Q: The target is a fumarate lyase N-terminal domain-containing protein from Neisseriales, possibly just one domain of it, and the binder is a nanobody.

Target: MSLENTATAPGLVTLFSQVTDDGSIALSSIRERANLELSSFAELASQQLKQLDISMPPAISLISTPACQLDLENNHPHAEEIRAWLQGNDNITRKFKEVEVLYEIVRAAESIGETFPESSTFHIGLTSAGPIAYFEDSHRA

Starting nanobody: QLQLVESGGGLVQAGGSMRLSCAASRNAKSSNEGWHRQAPGKQRELVAFIHAADWSDADSVKGRFTISRDNTKNTVYLQMNSLKVEDTAVYYCAAVNEKSRKRYWGQGTQVTVSS

A model of the two together, with the target as the first chain:
């Protein structure tokens, strides 16, 4: 599994430093970096939300939209404040996308030989038990 | 592969209550479980979701539906109270397989609320 032409995000630059002798990058290194970036995102997001007096529970489920913006998927007592916090917050949006790219790389490496879905949406859930990242695939009806 | 099986749907009078169940396959750990519904001619919409003890509902059902999880049975429940005719829909269970990080869906169960 080689991921040599991945995006130039800071986390991906670090991954290239762990290239094996045959020029490949270990999948475990990529997965480890993805998990680290997810934790870093969750810490930053939770810190900023706490300054707005917003905490978990309830959980906060963030999704990417087709316009490469973030939105809130679930109901929340502070939903309007969360959406306002997302708008104009380029740093949070960028870090979300960095996590997404890393997990896309992991999924592509683990899904070699599988049929790709028509579309996929990336989710990050912020919870009191920690963050969770996952894909929701869409298939033709 | 995560398999989800819904049960508990059927016919109920407006103002009544109903509980839906969603059993996940025993060999797969799941998280971030939820219920969605799709009424005829409408898009599927989130009803409620839970991860660990953190849960929320959708505005359309706010305060009437409660989601919970029984970890010993690997089963998620949707308690629906004060049912309205507009709650009539096919209800789908969804969950994320923790290993694959993919969301899977059940086949759906019909809920019909009569006046």
């Amino acid at each position: 599994m080689s991921l040599e032409n991945t995006a130039t995000a800071p986390g991906l630059v670090t991954l290239f430093s762990q290239v094996t002798d045959d020029g490949s990058i270990a999948l475990s290194s990529i997965r480890e970096r993805a998990n680290l970036e997810l934790s870093s995102f969750a810490e930053l997001a939770s810190q900023q939300l706490k300054q707005l007096d917003i905490s978990m529970p309830p959980a906060i489920s963030l999704i990417s939209t087709p316009a490469c913006q973030l939105d809130l998927e679930n109901n929340h007592p502070h939903a309007e404040e969360i959406r306002a916090w997302l708008q104009g917050n380029d740093n949070i949006t960028r870090k979300f996308k960095e996590v997404e790219v890393l997990y896309e790389i992991v999924r592509a490496a683990e899904s070699i030989g599988e049929t790709f879905p028509e579309s996929s949406t990336f989710h990050i859930g912020l919870t009191s038990a920690g963050p969770i990242a996952y894909f929701e695939d869409s298939h033709r009806a | 592969q995560l398999q989800l099986v819904e049960s508990g749907g059927g016919l109920v009078q407006a103002g009544g209550s109903m509980r839906l169940s969603c059993a996940a396959s025993r060999n797969a750990k799941s998280s971030n479980e939820g219920w969605h519904r799709q009424a005829p001619g409408k898009q599927r919409e989130l009803v409620a979701f839970i991860h660990a003890a953190d849960w929320s509902d959708a505005d359309s059902v706010k305060g009437r539906f409660t989601i919970s999880r029984d970890n010993t049975k690997n089963t998620v429940y949707l308690q629906m109270n004060s049912l309205k005719v507009e709650d009539t829909a096919v209800y789908y269970c969804a969950a994320v397989n923790e290993k694959s990080r993919k969301r899977y869906w059940g086949q759906g169960t019909q809920v019909t609320v009569s006046s």

How does the starting design sit?

A: Its CDR2 lies against target loops around Ala59, Asn74 and Ser128, while CDR3 meets the target strand from Ile132 to Glu136, helped by CDR1 and the framework. Numbering is sequential along each chain, not by an antibody scheme. Every structure and outcome here is a computed prediction, with no lab measurement behind it.

Q: In CDR2, Asp54 rests on target Pro57, Ala59 and Thr127 and hydrogen-bonds to the side chain and backbone of Ser128. Does the Asp54Thr mutant retain, exceed or fall short of the binding of its parent, the best design so far?

A: It is predicted to fall far short, with no reliable placement on the target. Threonine probably cannot reproduce the carboxylate's hydrogen bonds.

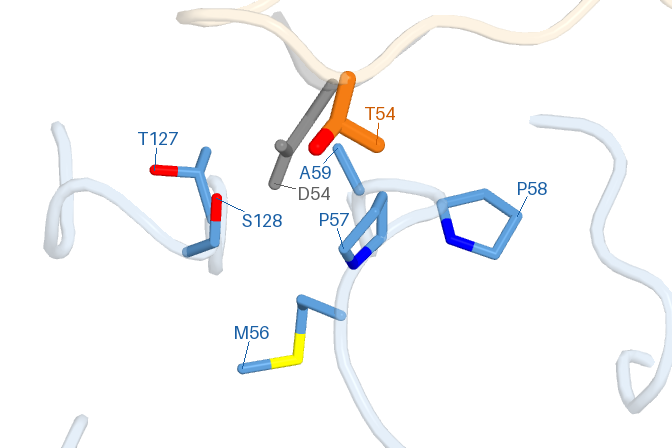
Asp54Thr near target Pro57, Thr127 and Ser128, with the old side chain gray, the new one orange and target residues blue. In every panel, a dashed line is a polar contact in that particular model; the description keeps to bonds found in a majority of the models.

Q: Asp57 in CDR2 hydrogen-bonds to target Asn75. Assume Asp57Gln is introduced. Is binding predicted to drop?

A: No, it's predicted to rise, and this mutant becomes the parent. Gln57 has no steady partner, binder Trp105 gains a hydrogen bond to target Glu136, and some packing elsewhere is lost. The contacts don't clearly explain the gain.

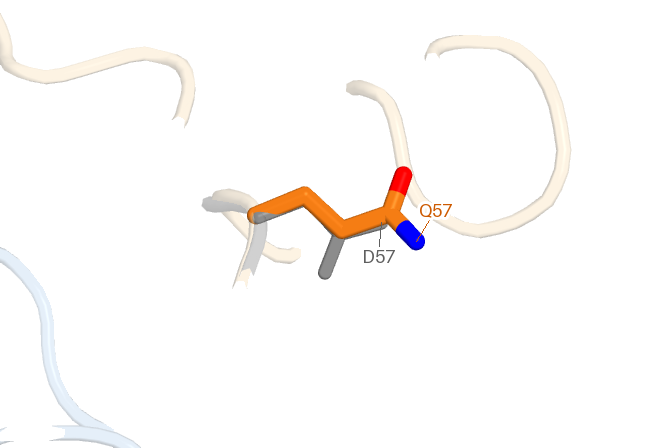
Asp57Gln, with no target residue near enough to be drawn.

Q: Arg103 in CDR3 forms salt bridges with target Glu73 and Glu136, bonds to and lies against Tyr134, and pairs backbones with Phe135. Can Arg103Met out-bind the parent?

A: No, it falls far short in the prediction, and its position is uncertain. Losing the salt bridges may be costly in this parent.

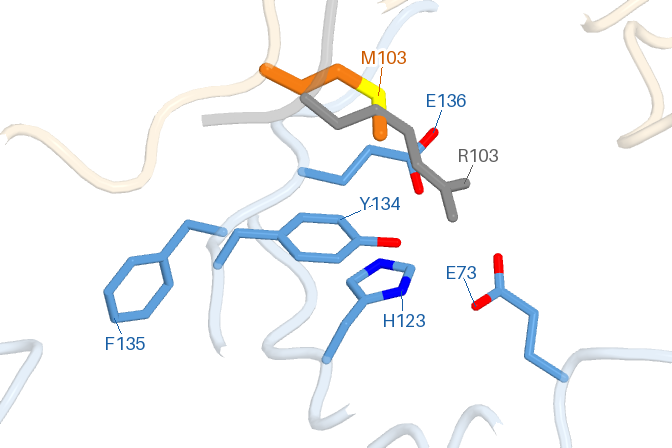
Arg103Met beside target Glu73, Tyr134 and Glu136.

Q: His51 in CDR2 touches target Thr127. Arg101 in CDR3 lies against target Tyr103 and Tyr134 and hydrogen-bonds to Asn35 and the backbones of Ala133 and Phe135. Would His51Val with Arg101Phe hurt binding?

A: Yes, it's predicted to hurt badly, leaving no dependable docking. Phenylalanine cannot make arginine's side-chain hydrogen bonds, but either mutation could be responsible.

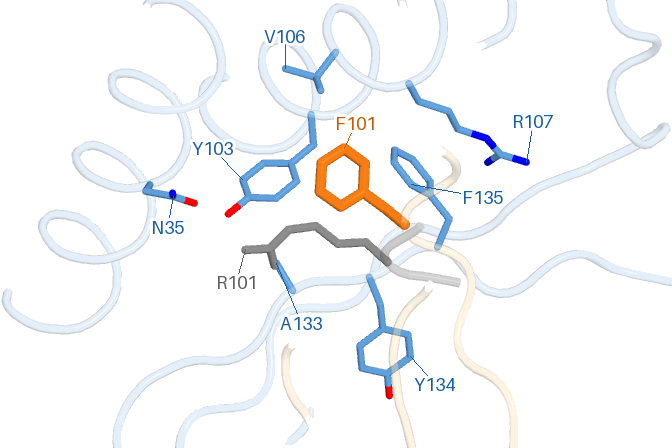
Arg101Phe among target Asn35, Tyr103, Ala133 and Tyr134.

Q: Lys102 in CDR3 grazes target Tyr134, Phe135 and Asp137, next to binder Arg103 and its salt bridges. How does binding shift, if at all, with Lys102Val plus Arg103Met?

A: Predicted binding shifts sharply upward, and both mutations carry forward. Val102 meets target Arg107, while Met103 lies along target Tyr134 and Glu136 and keeps the backbone bond to Phe135. Since Arg103Met alone fares poorly, valine appears to make methionine workable, perhaps by removing a positive charge near target Arg107. Valine's effect on its own is unknown.

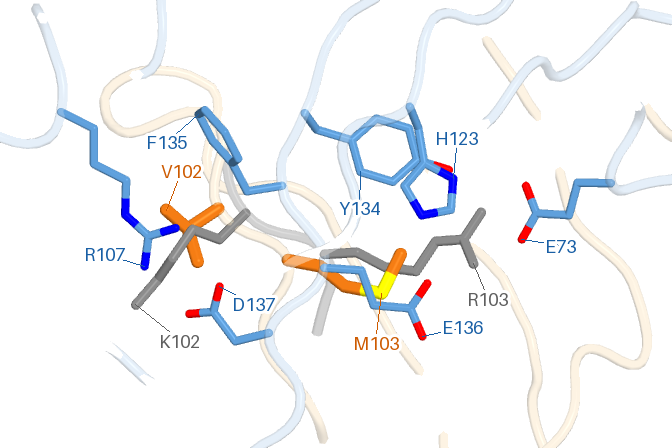
Lys102Val and Arg103Met with target Arg107, Tyr134, Phe135 and Glu136.

Q: Asn32 in CDR1 contacts target Ile132. Does Asn32Phe retain, exceed or fall short of this new parent's binding?

A: It roughly retains the predicted binding, so the parent stays. The ring reaches target Tyr134 as well as Ile132, but binder His51 loses its contact with that tyrosine, possibly an even trade.

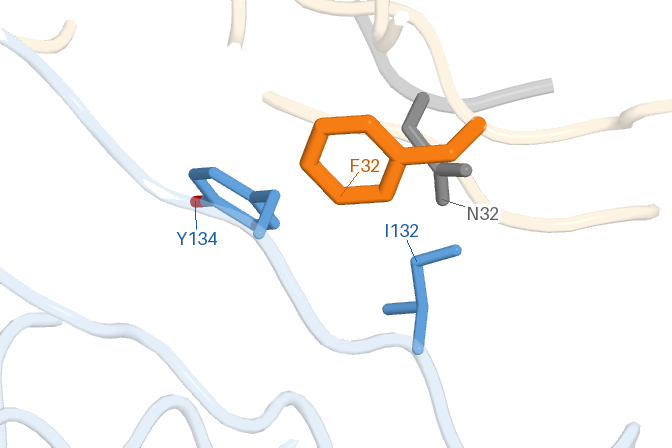
Asn32Phe beside target Ile132 and Tyr134.

Q: Binder Arg101 still bonds to target Asn35, Ala133 and Phe135 and leans on Tyr103 and Tyr134. Assuming Arg101Met goes in, is binding predicted to drop?

A: Yes, it's predicted to drop. Methionine touches target Tyr103 and Ala133 and keeps the backbone pairing with Phe135, but the side-chain hydrogen bonds vanish. Arginine's polar tip seems to add something that packing alone cannot.

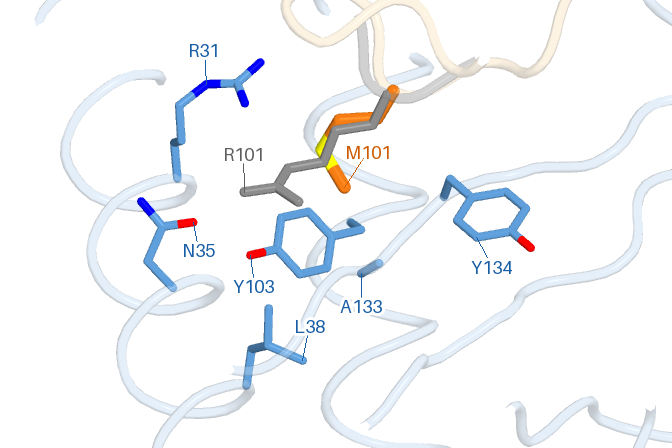
Arg101Met among target Asn35, Tyr103 and Ala133.

Q: Binder Asp54 holds target Ser128, and binder Arg101 bridges target Asn35 and Ala133. Can a mutant with Asp54Arg and Arg101Phe out-bind the parent?

A: No, it is expected to fall far short, and no convincing complex emerges. Two sets of hydrogen bonds are probably disrupted together, so the blame can't be divided.

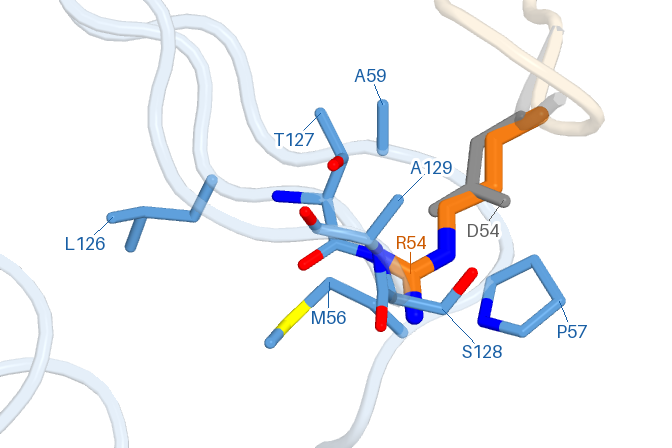
Asp54Arg near target Pro57, Ala59, Thr127 and Ser128.

Q: Phe49 in CDR2 sits against target Ala59, Ser61 and Asn74. Would Phe49His hurt how the nanobody sticks?

A: Yes, it's predicted to hurt. Histidine only brushes target Ser61, Ile132 and Tyr134, and neighbouring CDR2 residues lose contacts. The smaller, more polar ring probably covers this patch less well.

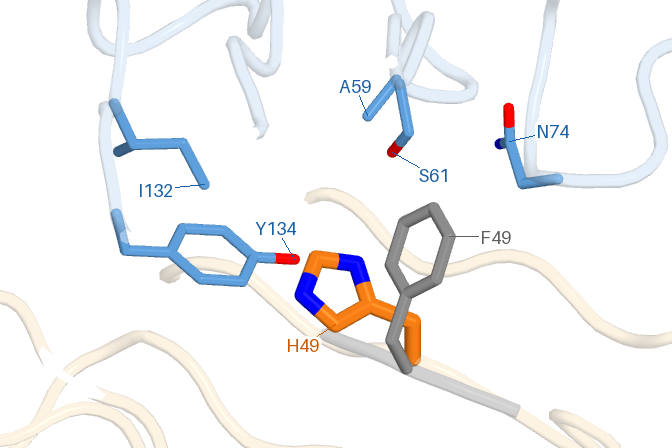
Phe49His with target Ala59, Ser61 and Asn74.

Q: How does binding shift, if at all, when Asp54Met replaces the aspartate bonded to target Ser128?

A: It shifts far downward in the prediction, with no trustworthy arrangement of the two chains. A longer, nonpolar side chain is presumably a poor partner for the serine's hydroxyl and backbone.

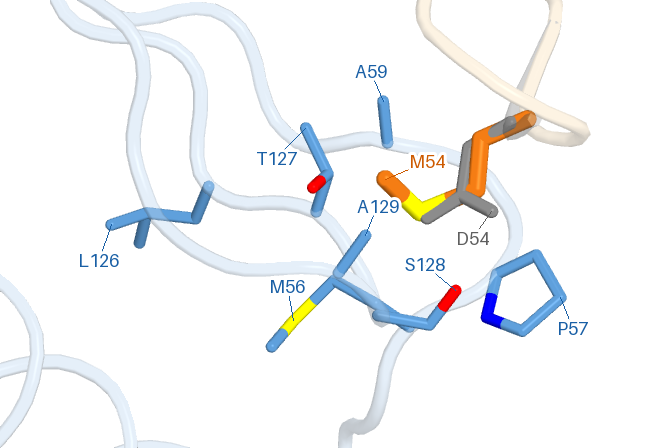
Asp54Met near target Pro57, Thr127 and Ser128.

Q: Val96 in CDR3 rests on target Tyr134. Does Val96Trp, together with Asp54His at the contact with target Ser128, retain, exceed or fall short of the parent's binding?

A: Computed binding falls far short, and the nanobody has no assured placement. Losing aspartate could be enough, judging by the single mutants, so tryptophan's effect stays unclear.

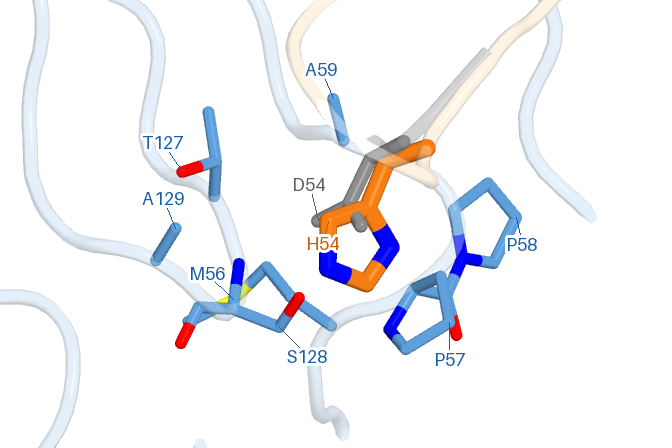
Asp54His near target Ala59, Thr127 and Ser128.

Q: Suppose Phe49Thr removes the ring lying on target Ala59, Ser61 and Asn74. Is binding predicted to drop?

A: Yes, steeply. The nanobody shifts in the model, threonine merely skims target Thr127 and Ile132, and binder Leu46, His51 and Asp54 each give up some packing. The ring may help seat this whole face.

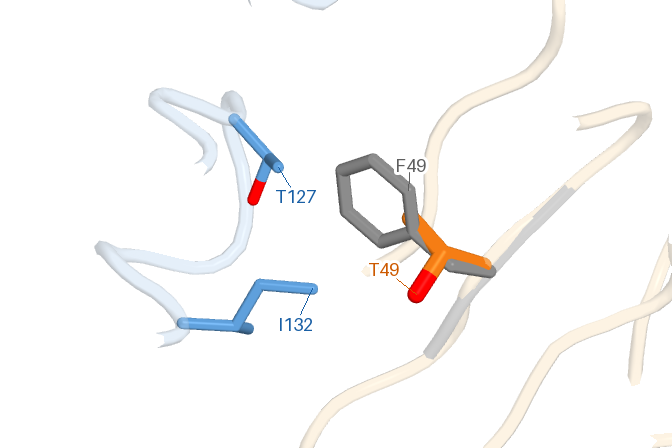
Phe49Thr with target Thr127 and Ile132.

Q: Ser56 in CDR2 nestles against target Asn74, hydrogen-bonding to it and to the backbone of Asn75. Can Ser56Asp out-bind the parent?

A: No, it's predicted to fall short. The nanobody moves, trading several contacts, and Asp56 is left faintly touching target Pro57. A carboxylate is larger than a hydroxyl and cannot donate a hydrogen bond, which may make it a poor fit here.

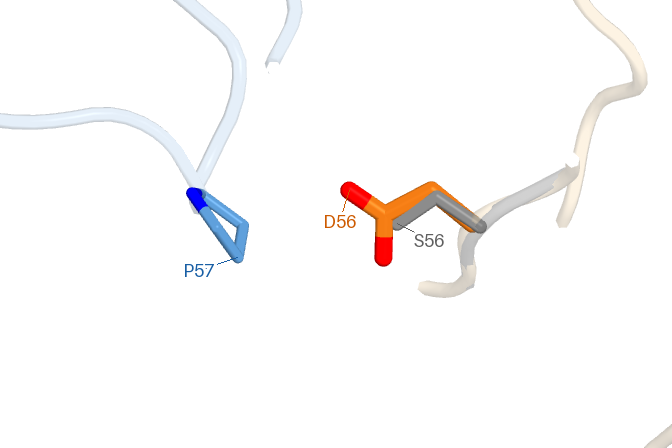
Ser56Asp beside target Pro57.

Q: Would Phe49Leu, at the patch formed by target Ala59, Ser61 and Asn74, hurt binding?

A: Yes, it's predicted to hurt a great deal. Leucine scarcely reaches target Ser61 and Asn74, and binder Gln57 loses its backbone bond to target Asn75. Hydrophobic character alone apparently cannot replace a broad, flat ring.

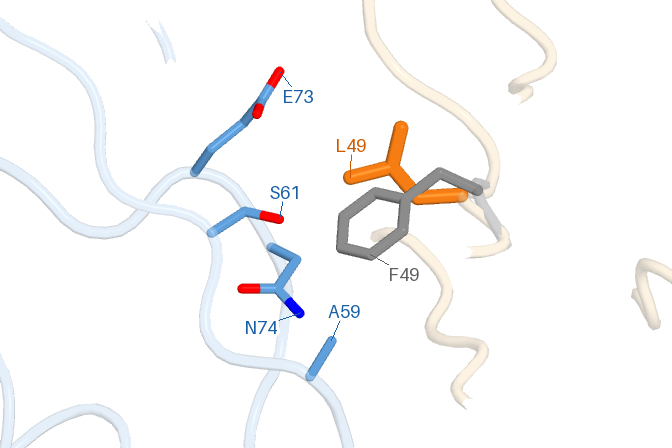
Phe49Leu with target Ala59, Ser61, Glu73 and Asn74.

Q: And how does binding shift, if at all, with Phe49Gln at that same patch?

A: Modelled binding shifts far downward. Glutamine finds no lasting contact, the nanobody is displaced, and binder Asp54 comes off target Pro57 and Thr127. A flexible polar chain probably lacks the ring's packing surface.

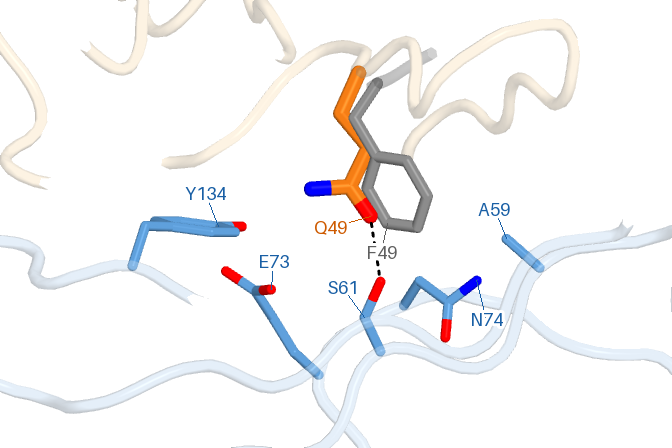
Phe49Gln with target Ala59, Ser61, Asn74 and Tyr134.

Q: Binder Gln57 now pairs backbones with target Asn75. Does Gln57Asp, restoring the starting residue, retain, exceed or fall short of the parent's binding?

A: It is predicted to exceed it, and becomes the parent. Aspartate keeps the backbone bond and adds another hydrogen bond to target Asn75, while binder Trp105 regains packing against target Glu136. Glutamine is favored before the CDR3 mutations, so the preference may depend on context; the contacts don't fully explain the reversal.

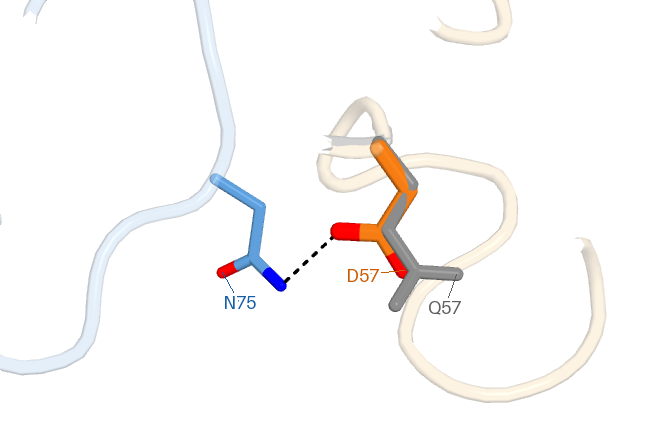
Gln57Asp beside target Asn75.

Q: Assume Val96Glu replaces the valine resting on target Tyr134. Is binding predicted to drop?

A: Yes, it's predicted to drop. Glutamate still touches the tyrosine, but binder Arg101 and Met103 lose some contacts. A charge here may unsettle the neighbouring CDR3 side chains.

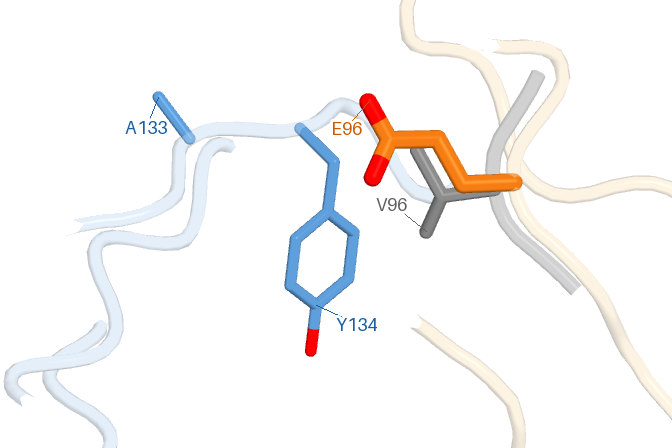
Val96Glu beside target Ala133 and Tyr134.

Q: Binder Asp54 bonds to target Ser128, and binder Val102 leans on target Arg107. Can Asp54Tyr with Val102Tyr out-bind the parent?

A: No, it falls far short in the prediction. The nanobody docks differently, with Tyr54 on target Asp90, Thr93 and Arg94, and Tyr102 at target Thr8, Ala9 and Phe116. The original site probably cannot accommodate one or both rings.

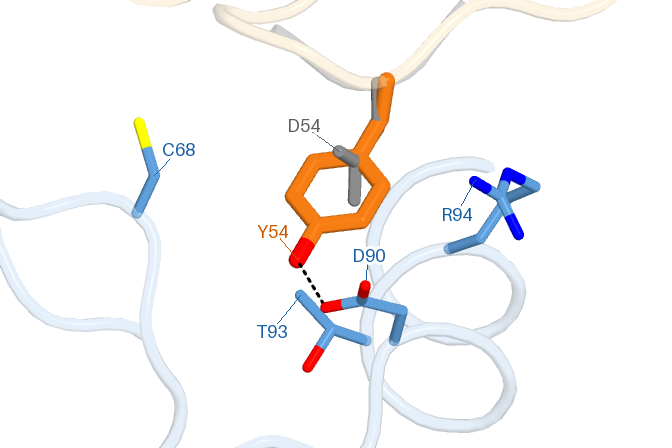
Asp54Tyr with target Asp90, Thr93 and Arg94.

Q: Which design ranks best overall?

A: The one carrying Lys102Val and Arg103Met, with position 57 back at aspartate. It is predicted to bind far better than the start, through a confidently modelled interface.

Its sequence: QLQLVESGGGLVQAGGSMRLSCAASRNAKSSNEGWHRQAPGKQRELVAFIHAADWSDADSVKGRFTISRDNTKNTVYLQMNSLKVEDTAVYYCAAVNEKSRVMYWGQGTQVTVSS

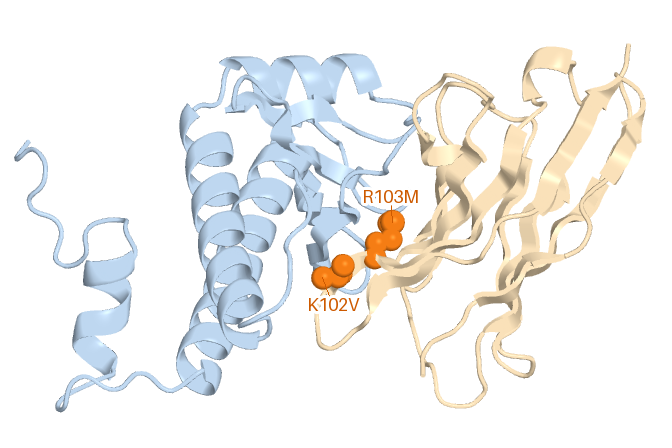
The whole final complex, with the target pale blue, the binder pale orange and the side chains of Val102 and Met103 as orange spheres.

Q: What does this target want from a binder?

A: In CDR2, the predictions favor phenylalanine at 49 to cover target Ala59, Ser61 and Asn74, aspartate at 54 to bond with target Ser128, and serine's small hydroxyl at 56 for the target's Asn74 loop. Aspartate at 57 is preferred to glutamine only alongside the final CDR3.

In CDR3, they favor backbone pairing with target Phe135, arginine at 101 for its hydrogen bonds, nonpolar valine at 96, and valine at 102 together with methionine at 103. Position 32 in CDR1 accepts a ring without benefit.

They argue against replacing the binder's Asp54 or Arg101, shrinking Phe49, putting an acid at 56 or 96, and introducing Met103 while Lys102 remains.